# Exploring a minibinder's interface with a MarR family regulator

The surface this binder covers is mostly helical, with hydrophobic side chains lying among several arginines. It belongs to a MarR family transcriptional regulator from Chryseolinea and draws on both ends of the chain shown. All structures and outcomes here are computed, not measured in a laboratory.

Target: MKIHKEFLETMLHRRSIPATPLRLRVLQCIFEYTEYFTAEQVARNLGRTEKVDSAHVSNILTQFNRSGLITRVEDEEVNMRRPGRKIKKYIWLHQYLRRISQRTSYVPIN

Starting binder: MSEKEKKEIRKNRVILVKALNLAYDLLEMDIKPENRKNLKEAIKVIEETIKEIDENGTFSSDLKKALPVAFRYITNAVDELM

Modelled complex:
């Protein structure tokens, strides 16, 4: 299911983010996730049809998180053998709000 | 209030601000009048919640019950644009 391109462009424009082809592809891709996702997963998904620089995707997701389009979630189950190896996990804000909207009272989701 | 509770309220405020911005994104779109009306109500609830956090360091049980509905209004508007 694909979200309207005009809405994607509006979200980027209102945050002063250029609506480049790659940013629009990233937004469209993450909209399809109903669970957490990582930059590697997004880059791999986009890479099925064309070569994608995963470092560029990671920078785009950081930009989206700072602007409020996605929410960063840290995995609190830290690998004790690799303490510096936290992988940045994100959730699409819409899916986060949808999960909360199904409750009778507001309780944040981890 | 404990430091853990203060940290969670601050995280809630961040999410509420992000949800508020998403609601304003949706108001820029040509959506059905019912969804537009519901978005405006969601904005009112979210803004009141943020105000109560800023003034009182927490927010009421009534707002905790109202927020899931406000978020539903937002996600309903997103669903119209799919």
């Amino acid at each position: 299911m694909k979200i309207h391109k005009e809405f994607l462009e509006t979200m980027l424009h209102r945050r002063s983010i250029p609506a480049t082809p790659l940013r629009l592809r990233v937004l469209q891709c993450i909209f399809e996730y109903t669970e957490y996702f990582t930059a590697e997963q997004v880059a791999r998904n986009l890479g099925r049809t064309e070569k994608v620089d995963s470092a560029h995707v990671s920078n785009i997701l950081t930009q989206f998180n700072r602007s409020g389009l996605i929410t960063r979630v840290e995995d609190e189950e830290v690998n004790m053998r690799r303490p510096g190896r936290k992988i940045k996990k994100y959730i699409w804000l819409h899916q986060y709000l949808r999960r909360i909207s199904q409750r009778t009272s507001y309780v944040p989701i981890n | 209030m404990s430091e853990k509770e203060k940290k969670e309220i601050r995280k809630n405020r961040v999410i509420l601000v992000k949800a508020l911005n998403l609601a304003y994104d949706l108001l820029e779109m040509d959506i059905k009048p019912e969804n537009r009306k519901n978005l405006k109500e969601a904005i009112k609830v979210i803004e009141e919640t943020i105000k109560e956090i800023d003034e009182n360091g927490t927010f009421s049980s009534d707002l905790k019950k109202a927020l899931p509905v406000a978020f539903r209004y937002i996600t309903n508007a997103v669903d119209e644009l799919m």

The 82-residue binder meets the target mainly through its first and third helices. Each mutant is made from the best design so far, the incumbent, and compared with it. Changes carry forward only when a mutant replaces the incumbent.

## Pro68 to Tyr

Pro68, in the binder's third helix, touches target Ser101, Arg103, Ser105 and Tyr106. What does a tyrosine do here?

Result: The change is predicted to be neutral. Tyr68 touches target Ile100 instead, and binder Asn12 loses its hydrogen bond to target Tyr106, so gains and losses may cancel.

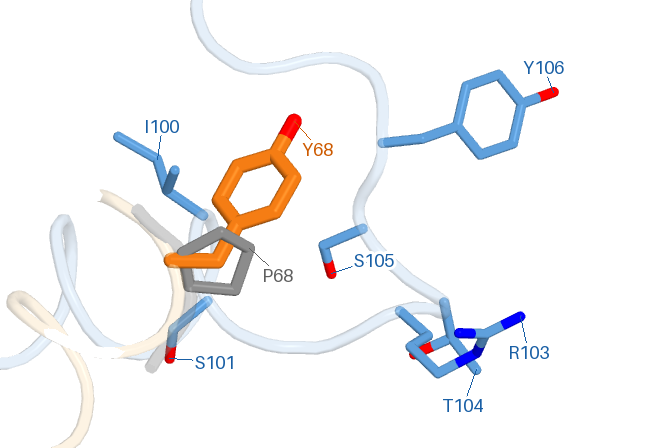
Pro68 to Tyr, with the old side chain gray, the new one orange, and target residues including Ile100 and Tyr106 blue. These views use one predicted model apiece and draw its polar contacts as dashes; some don't hold up in repeat predictions, and the text doesn't count them.

## Asp25 to Val and Phe71 to Trp

First-helix Asp25 forms salt bridges with target Arg14 and Arg15, while third-helix Phe71 touches target Leu97, Ile100 and Tyr106. How do valine and tryptophan compare?

Result: The mutant scores below the incumbent. Val25 adds nonpolar contact but cannot form the bridges, and Trp71 trades target Tyr106 for Ser101. Lost charge pairing is a plausible cause, though neither change is isolated.

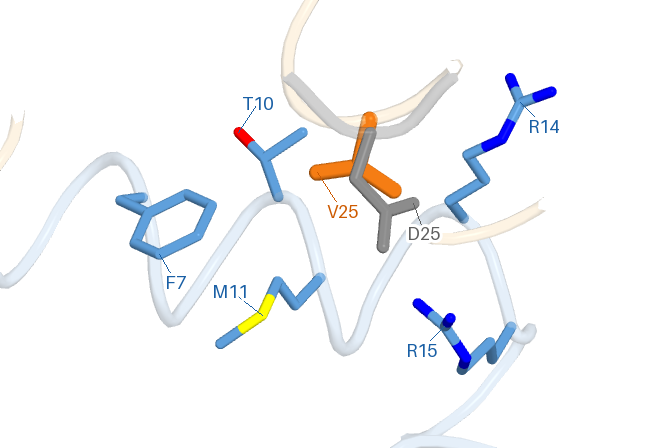
Asp25 to Val beside target Phe7, Arg14 and Arg15.

## Lys18 to Gly

Lys18, in the first helix, rests against target Gly68 and Leu93. What happens without its side chain?

Result: The predicted effect is positive, and this mutant becomes the incumbent. Gly18 only grazes target Leu93. Perhaps the long, charged lysine costs more to accommodate than its contacts repay.

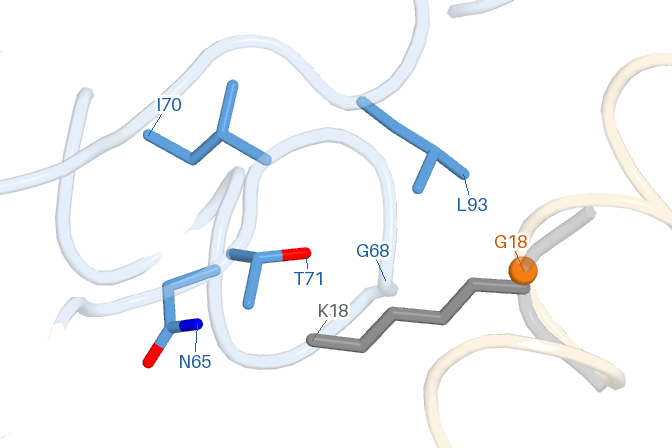
Lys18 to Gly near target Gly68, Thr71 and Leu93.

## Leu26 to Ile

First-helix Leu26 leans on target Phe7. Does switching to its isomer matter?

Result: The change is expected to hurt. Ile26 touches the same ring, so the contacts do not explain the drop.

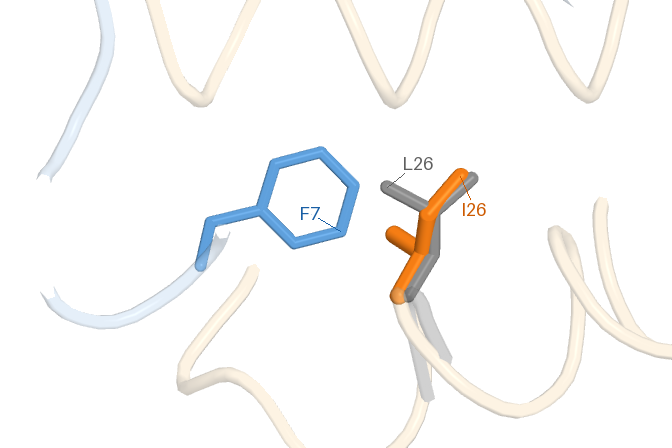
Leu26 to Ile beside target Phe7.

## Lys7 to Arg and Leu81 to Tyr

Binder Lys7, in the first helix, has no lasting target contact. Third-helix Leu81 touches target Phe7 and shares a backbone hydrogen bond with target His4. What follows from changing both?

Result: The mutant scores about level with the incumbent. Binder Arg7 stays unengaged. Tyr81 keeps the bond and adds packing against target His4 and Glu6, to no evident advantage.

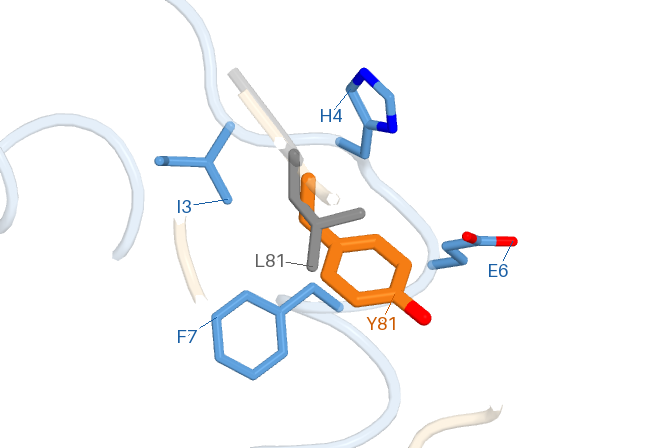
Leu81 to Tyr with target His4, Glu6 and Phe7.

## Leu26 to Pro

How does proline fare in place of binder Leu26, against target Phe7?

Result: The predicted effect is negligible. Pro26 keeps that contact, and binder Asp79 gains a hydrogen bond to target His94. Proline usually strains helices, but adjustments elsewhere may compensate.

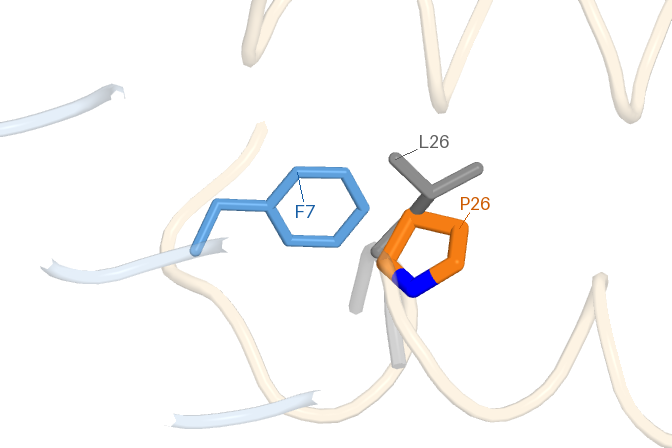
Leu26 to Pro beside target Phe7.

## Met29 to Lys and Val78 to Glu

Met29, in a binder loop, lies against target Glu6, Phe7 and Thr10, and third-helix Val78 touches target His94. What if both become charged?

Result: The mutant is far less likely to bind, by the model. Glu78 hydrogen-bonds to target His94, but Lys29 disengages and binder Leu81 loses its backbone bond. Lost hydrophobic packing at either site could be responsible.

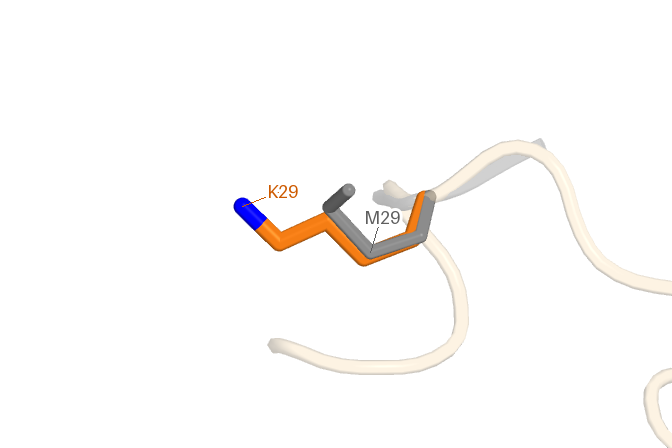
Met29 to Lys, with the old binder overlaid on the new pose and no target residue near enough to draw.

## Phe71 to Ile

Binder Phe71 now touches target Leu97, Ile100, Ser101 and Tyr106. How does a smaller hydrophobic residue compare?

Result: The two designs score about the same. Ile71 keeps all those partners except Tyr106, suggesting that the aromatic ring is dispensable.

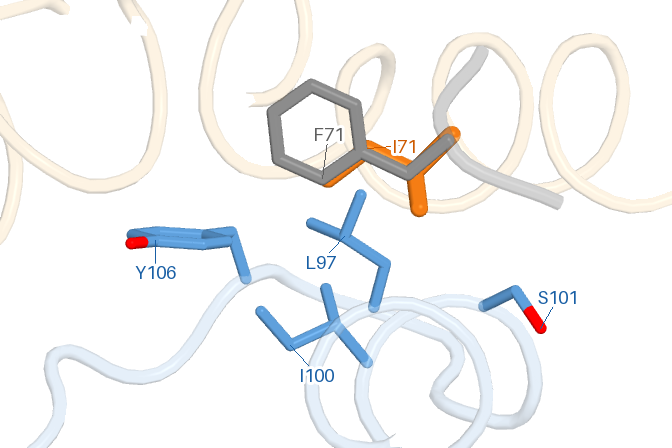
Phe71 to Ile among target Leu97, Ile100, Ser101 and Tyr106.

## Asn12 to Trp and Asp25 to Val

In the first helix, Asn12 hydrogen-bonds to target Tyr106, and Asp25 pairs with target Arg14 and Arg15. What if both turn hydrophobic?

Result: The pair is predicted to be deleterious. Trp12 leaves target Tyr106 for Ile100, Val107 and the Pro108 backbone, while Val25 gives up the salt bridges. Both Val25 mutants fall behind, which implicates that change without proving it responsible.

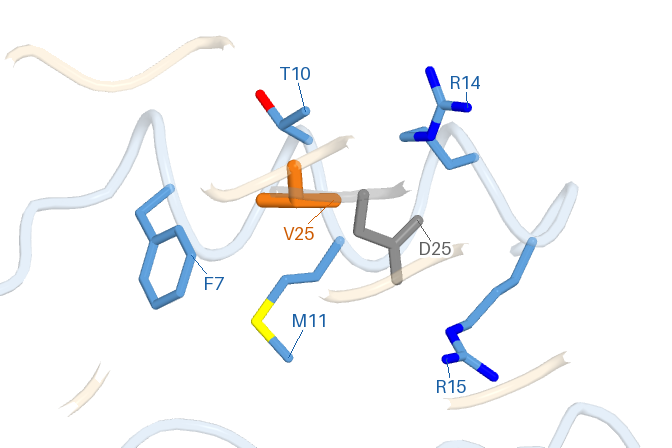
Asp25 to Val with target Met11, Arg14 and Arg15.

## Asn12 to Leu and Tyr24 to Arg

Binder Asn12 bonds to target Tyr106, while Tyr24, along the same helix, only brushes target Arg14. What do leucine and arginine bring?

Result: This mutant scores above the incumbent and replaces it. Leu12 touches target Tyr106 without the hydrogen bond, Arg24 remains peripheral, and binder Lys64 gains a hydrogen bond to target Ser105. Leucine may suit the aromatic ring, but the credit cannot be divided.

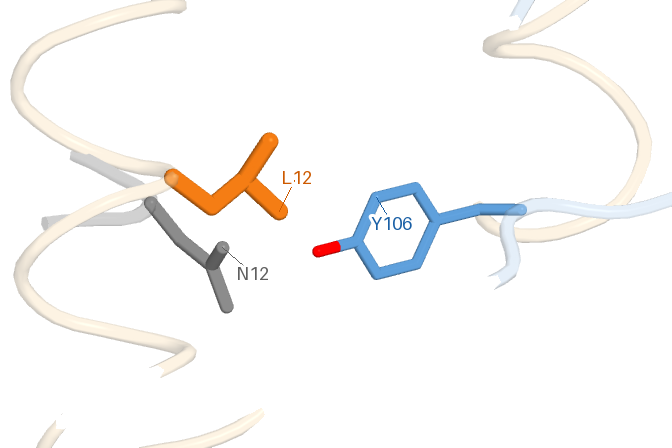
Asn12 to Leu beside target Tyr106, with the old binder overlaid on the new pose.

## Lys65 to Glu

Third-helix Lys65 skims target Thr104 and Ser105. Does reversing its charge matter?

Result: By the model, binding is about as likely as before. Glu65 is equally marginal, probably too loosely engaged for its charge to count.

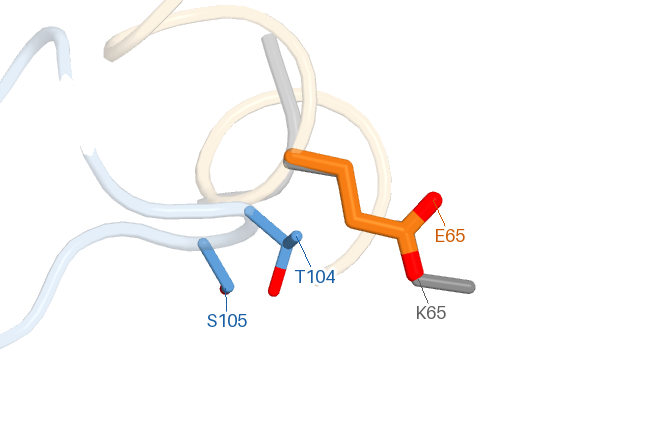
Lys65 to Glu near target Thr104 and Ser105.

## Leu22 to Phe and Asp79 to Gly

First-helix Leu22 touches target Phe7 and Trp92, and third-helix Asp79 forms a salt bridge with target Arg98. What comes of enlarging one and shrinking the other?

Result: The combination is predicted to be neutral. Phe22 additionally reaches target Met11 and Leu93, while Gly79 loses the bridge. The effects may offset each other, or both may be small.

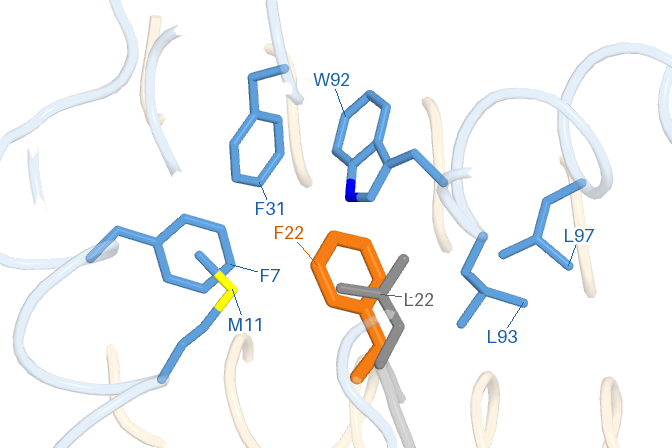
Leu22 to Phe among target Phe7, Met11, Trp92 and Leu93.

## Phe71 to Arg

Binder Phe71 sits against target Leu97, Ile100 and Ser101. How does a long, charged side chain fare there?

Result: The change is expected to help, giving a new incumbent. Arg71 lies against target Leu97 and hydrogen-bonds to its backbone and to Ser101. The binder repositions, bringing its Leu16 onto target Ile100 and taking its Leu12 off target Tyr106. Arginine plausibly suits this site by combining a nonpolar stem with a hydrogen-bonding tip.

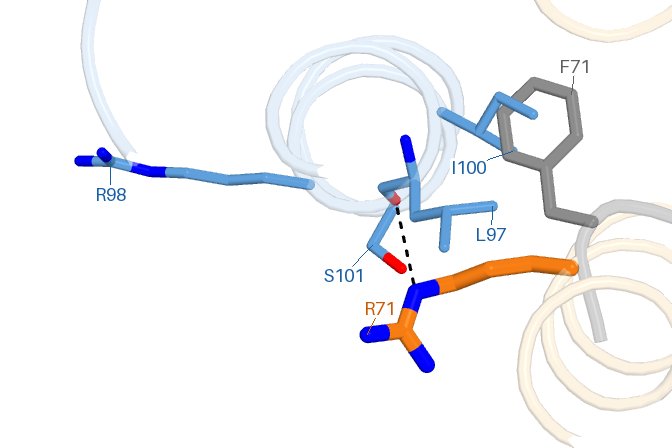
Phe71 to Arg with target Leu97, Arg98, Ile100 and Ser101.

## Leu81 to Val and Met82 to Tyr

Binder Leu81 meets target His4 and Phe7, and the binder's terminal Met82 touches target Met1 and Phe31. What does reshaping this end do?

Result: The predicted effect is negative. Val81 loses the backbone bond to target His4, and Tyr82 trades target Met1 for Lys2. The lost bond may matter, though either change could be the cause.

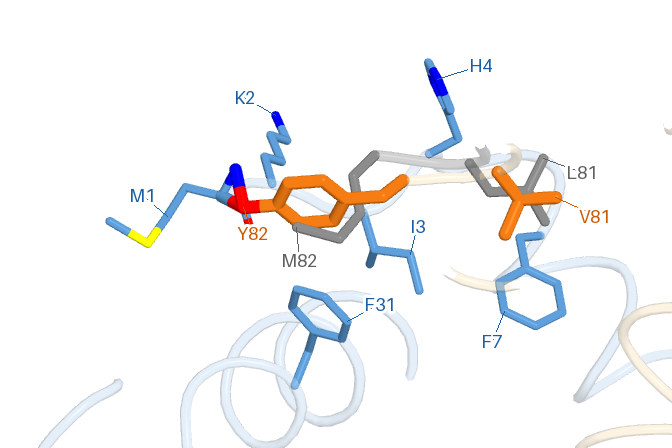
Leu81 to Val and Met82 to Tyr near target Lys2, His4, Phe7 and Phe31.

## Arg71 to Gln

Binder Arg71 hydrogen-bonds to target Ser101 and the Leu97 backbone. How does another polar residue compare?

Result: The mutant scores far below the incumbent. Gln71 still touches target Leu97 but makes neither bond, and the binder moves, losing its contact between Leu16 and target Ile100. Glutamine may be too short to anchor the same arrangement.

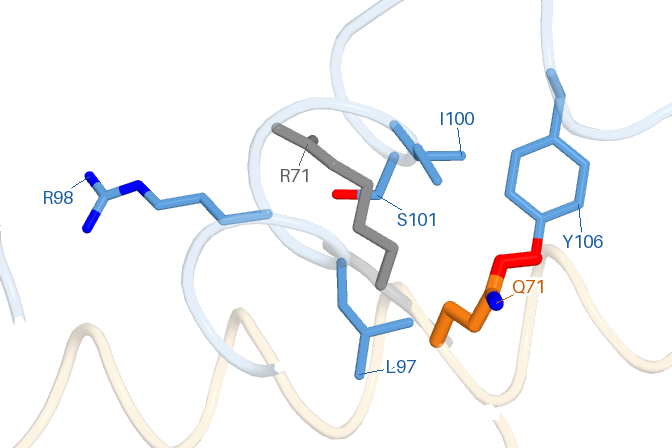
Arg71 to Gln with target Leu97, Ile100 and Ser101.

## Leu81 to Met

Binder Leu81 contacts target Phe7 and bonds to the target's His4 backbone. What does a more flexible side chain do?

Result: Binding is less likely, by the model. Met81 keeps both interactions, although binder Val78 loses touch with target Leu93. The local contacts offer no clear explanation.

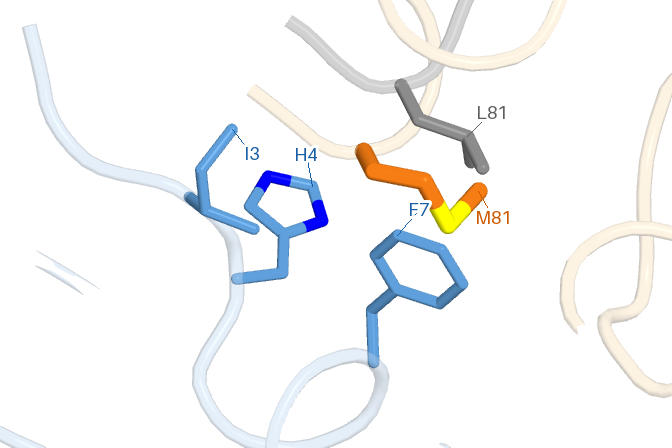
Leu81 to Met beside target Ile3, His4 and Phe7.

## Gly18 to Lys

Binder Gly18 now lies just within reach of target Thr71 and Tyr96. What happens if lysine returns in this setting?

Result: The change is predicted to be strongly deleterious. Lys18 hydrogen-bonds to target Thr71 and the Gly68 backbone and touches target Tyr96. Crowding, or the cost of partly burying a charge, may outweigh these added contacts.

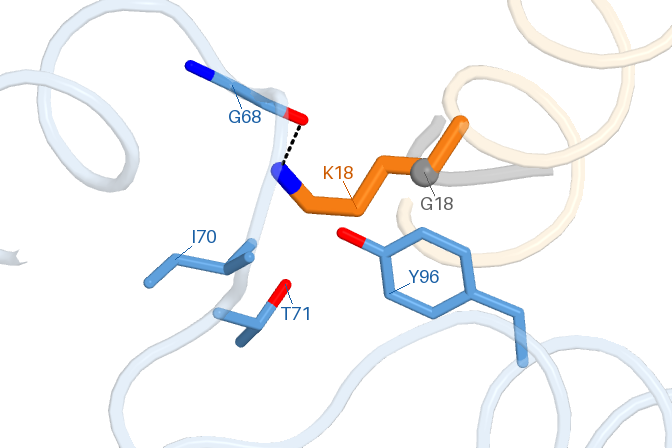
Gly18 to Lys among target Gly68, Thr71 and Tyr96.

## Met82 to Gln

Binder Met82 rests on target Met1 and Phe31. How does a polar residue of similar length fare?

Result: The change is expected neither to help nor to hurt. Gln82 keeps both contacts, suggesting some tolerance at the chain's end.

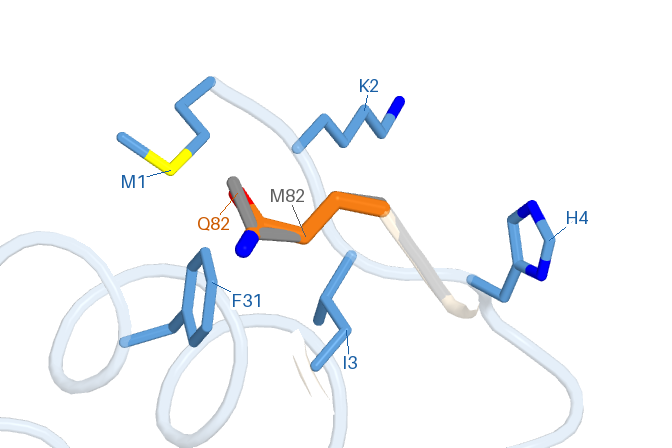
Met82 to Gln beside target Met1 and Phe31.

## What this target wants from a binder

The best design carries Asn12 to Leu, Lys18 to Gly, Tyr24 to Arg and Phe71 to Arg. It scores far above the start, and its interface is predicted with confidence.

Final binder: MSEKEKKEIRKLRVILVGALNLARDLLEMDIKPENRKNLKEAIKVIEETIKEIDENGTFSSDLKKALPVARRYITNAVDELM

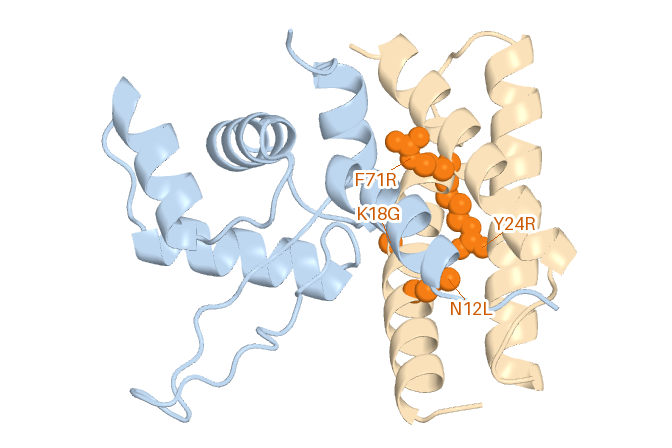
The final complex, with the target pale blue, the binder pale orange and side chains that differ from the start as orange spheres.

The predictions most clearly favor glycine at binder position 18 and arginine at 71, where it can hydrogen-bond to target Leu97 and Ser101. Binder Leu12 and Arg24 are favored as a pair, their separate effects unknown.

Around target Phe7, the predictions favor keeping the binder's hydrophobic Leu26, Met29 and Leu81, along with the backbone bond from Leu81 to target His4. Acidic binder Asp25 appears to suit target Arg14 and Arg15, though the evidence for positions 25 and 29 comes only from paired changes. Binder positions 65, 68 and 82 tolerate the single changes tried.

The predictions argue against lysine at 18, glutamine at 71, and the combination of Lys29 and Glu78. Even the conservative Ile26 and Met81 are disfavored, so neither similar chemistry nor extra contacts guarantee a better predicted binder.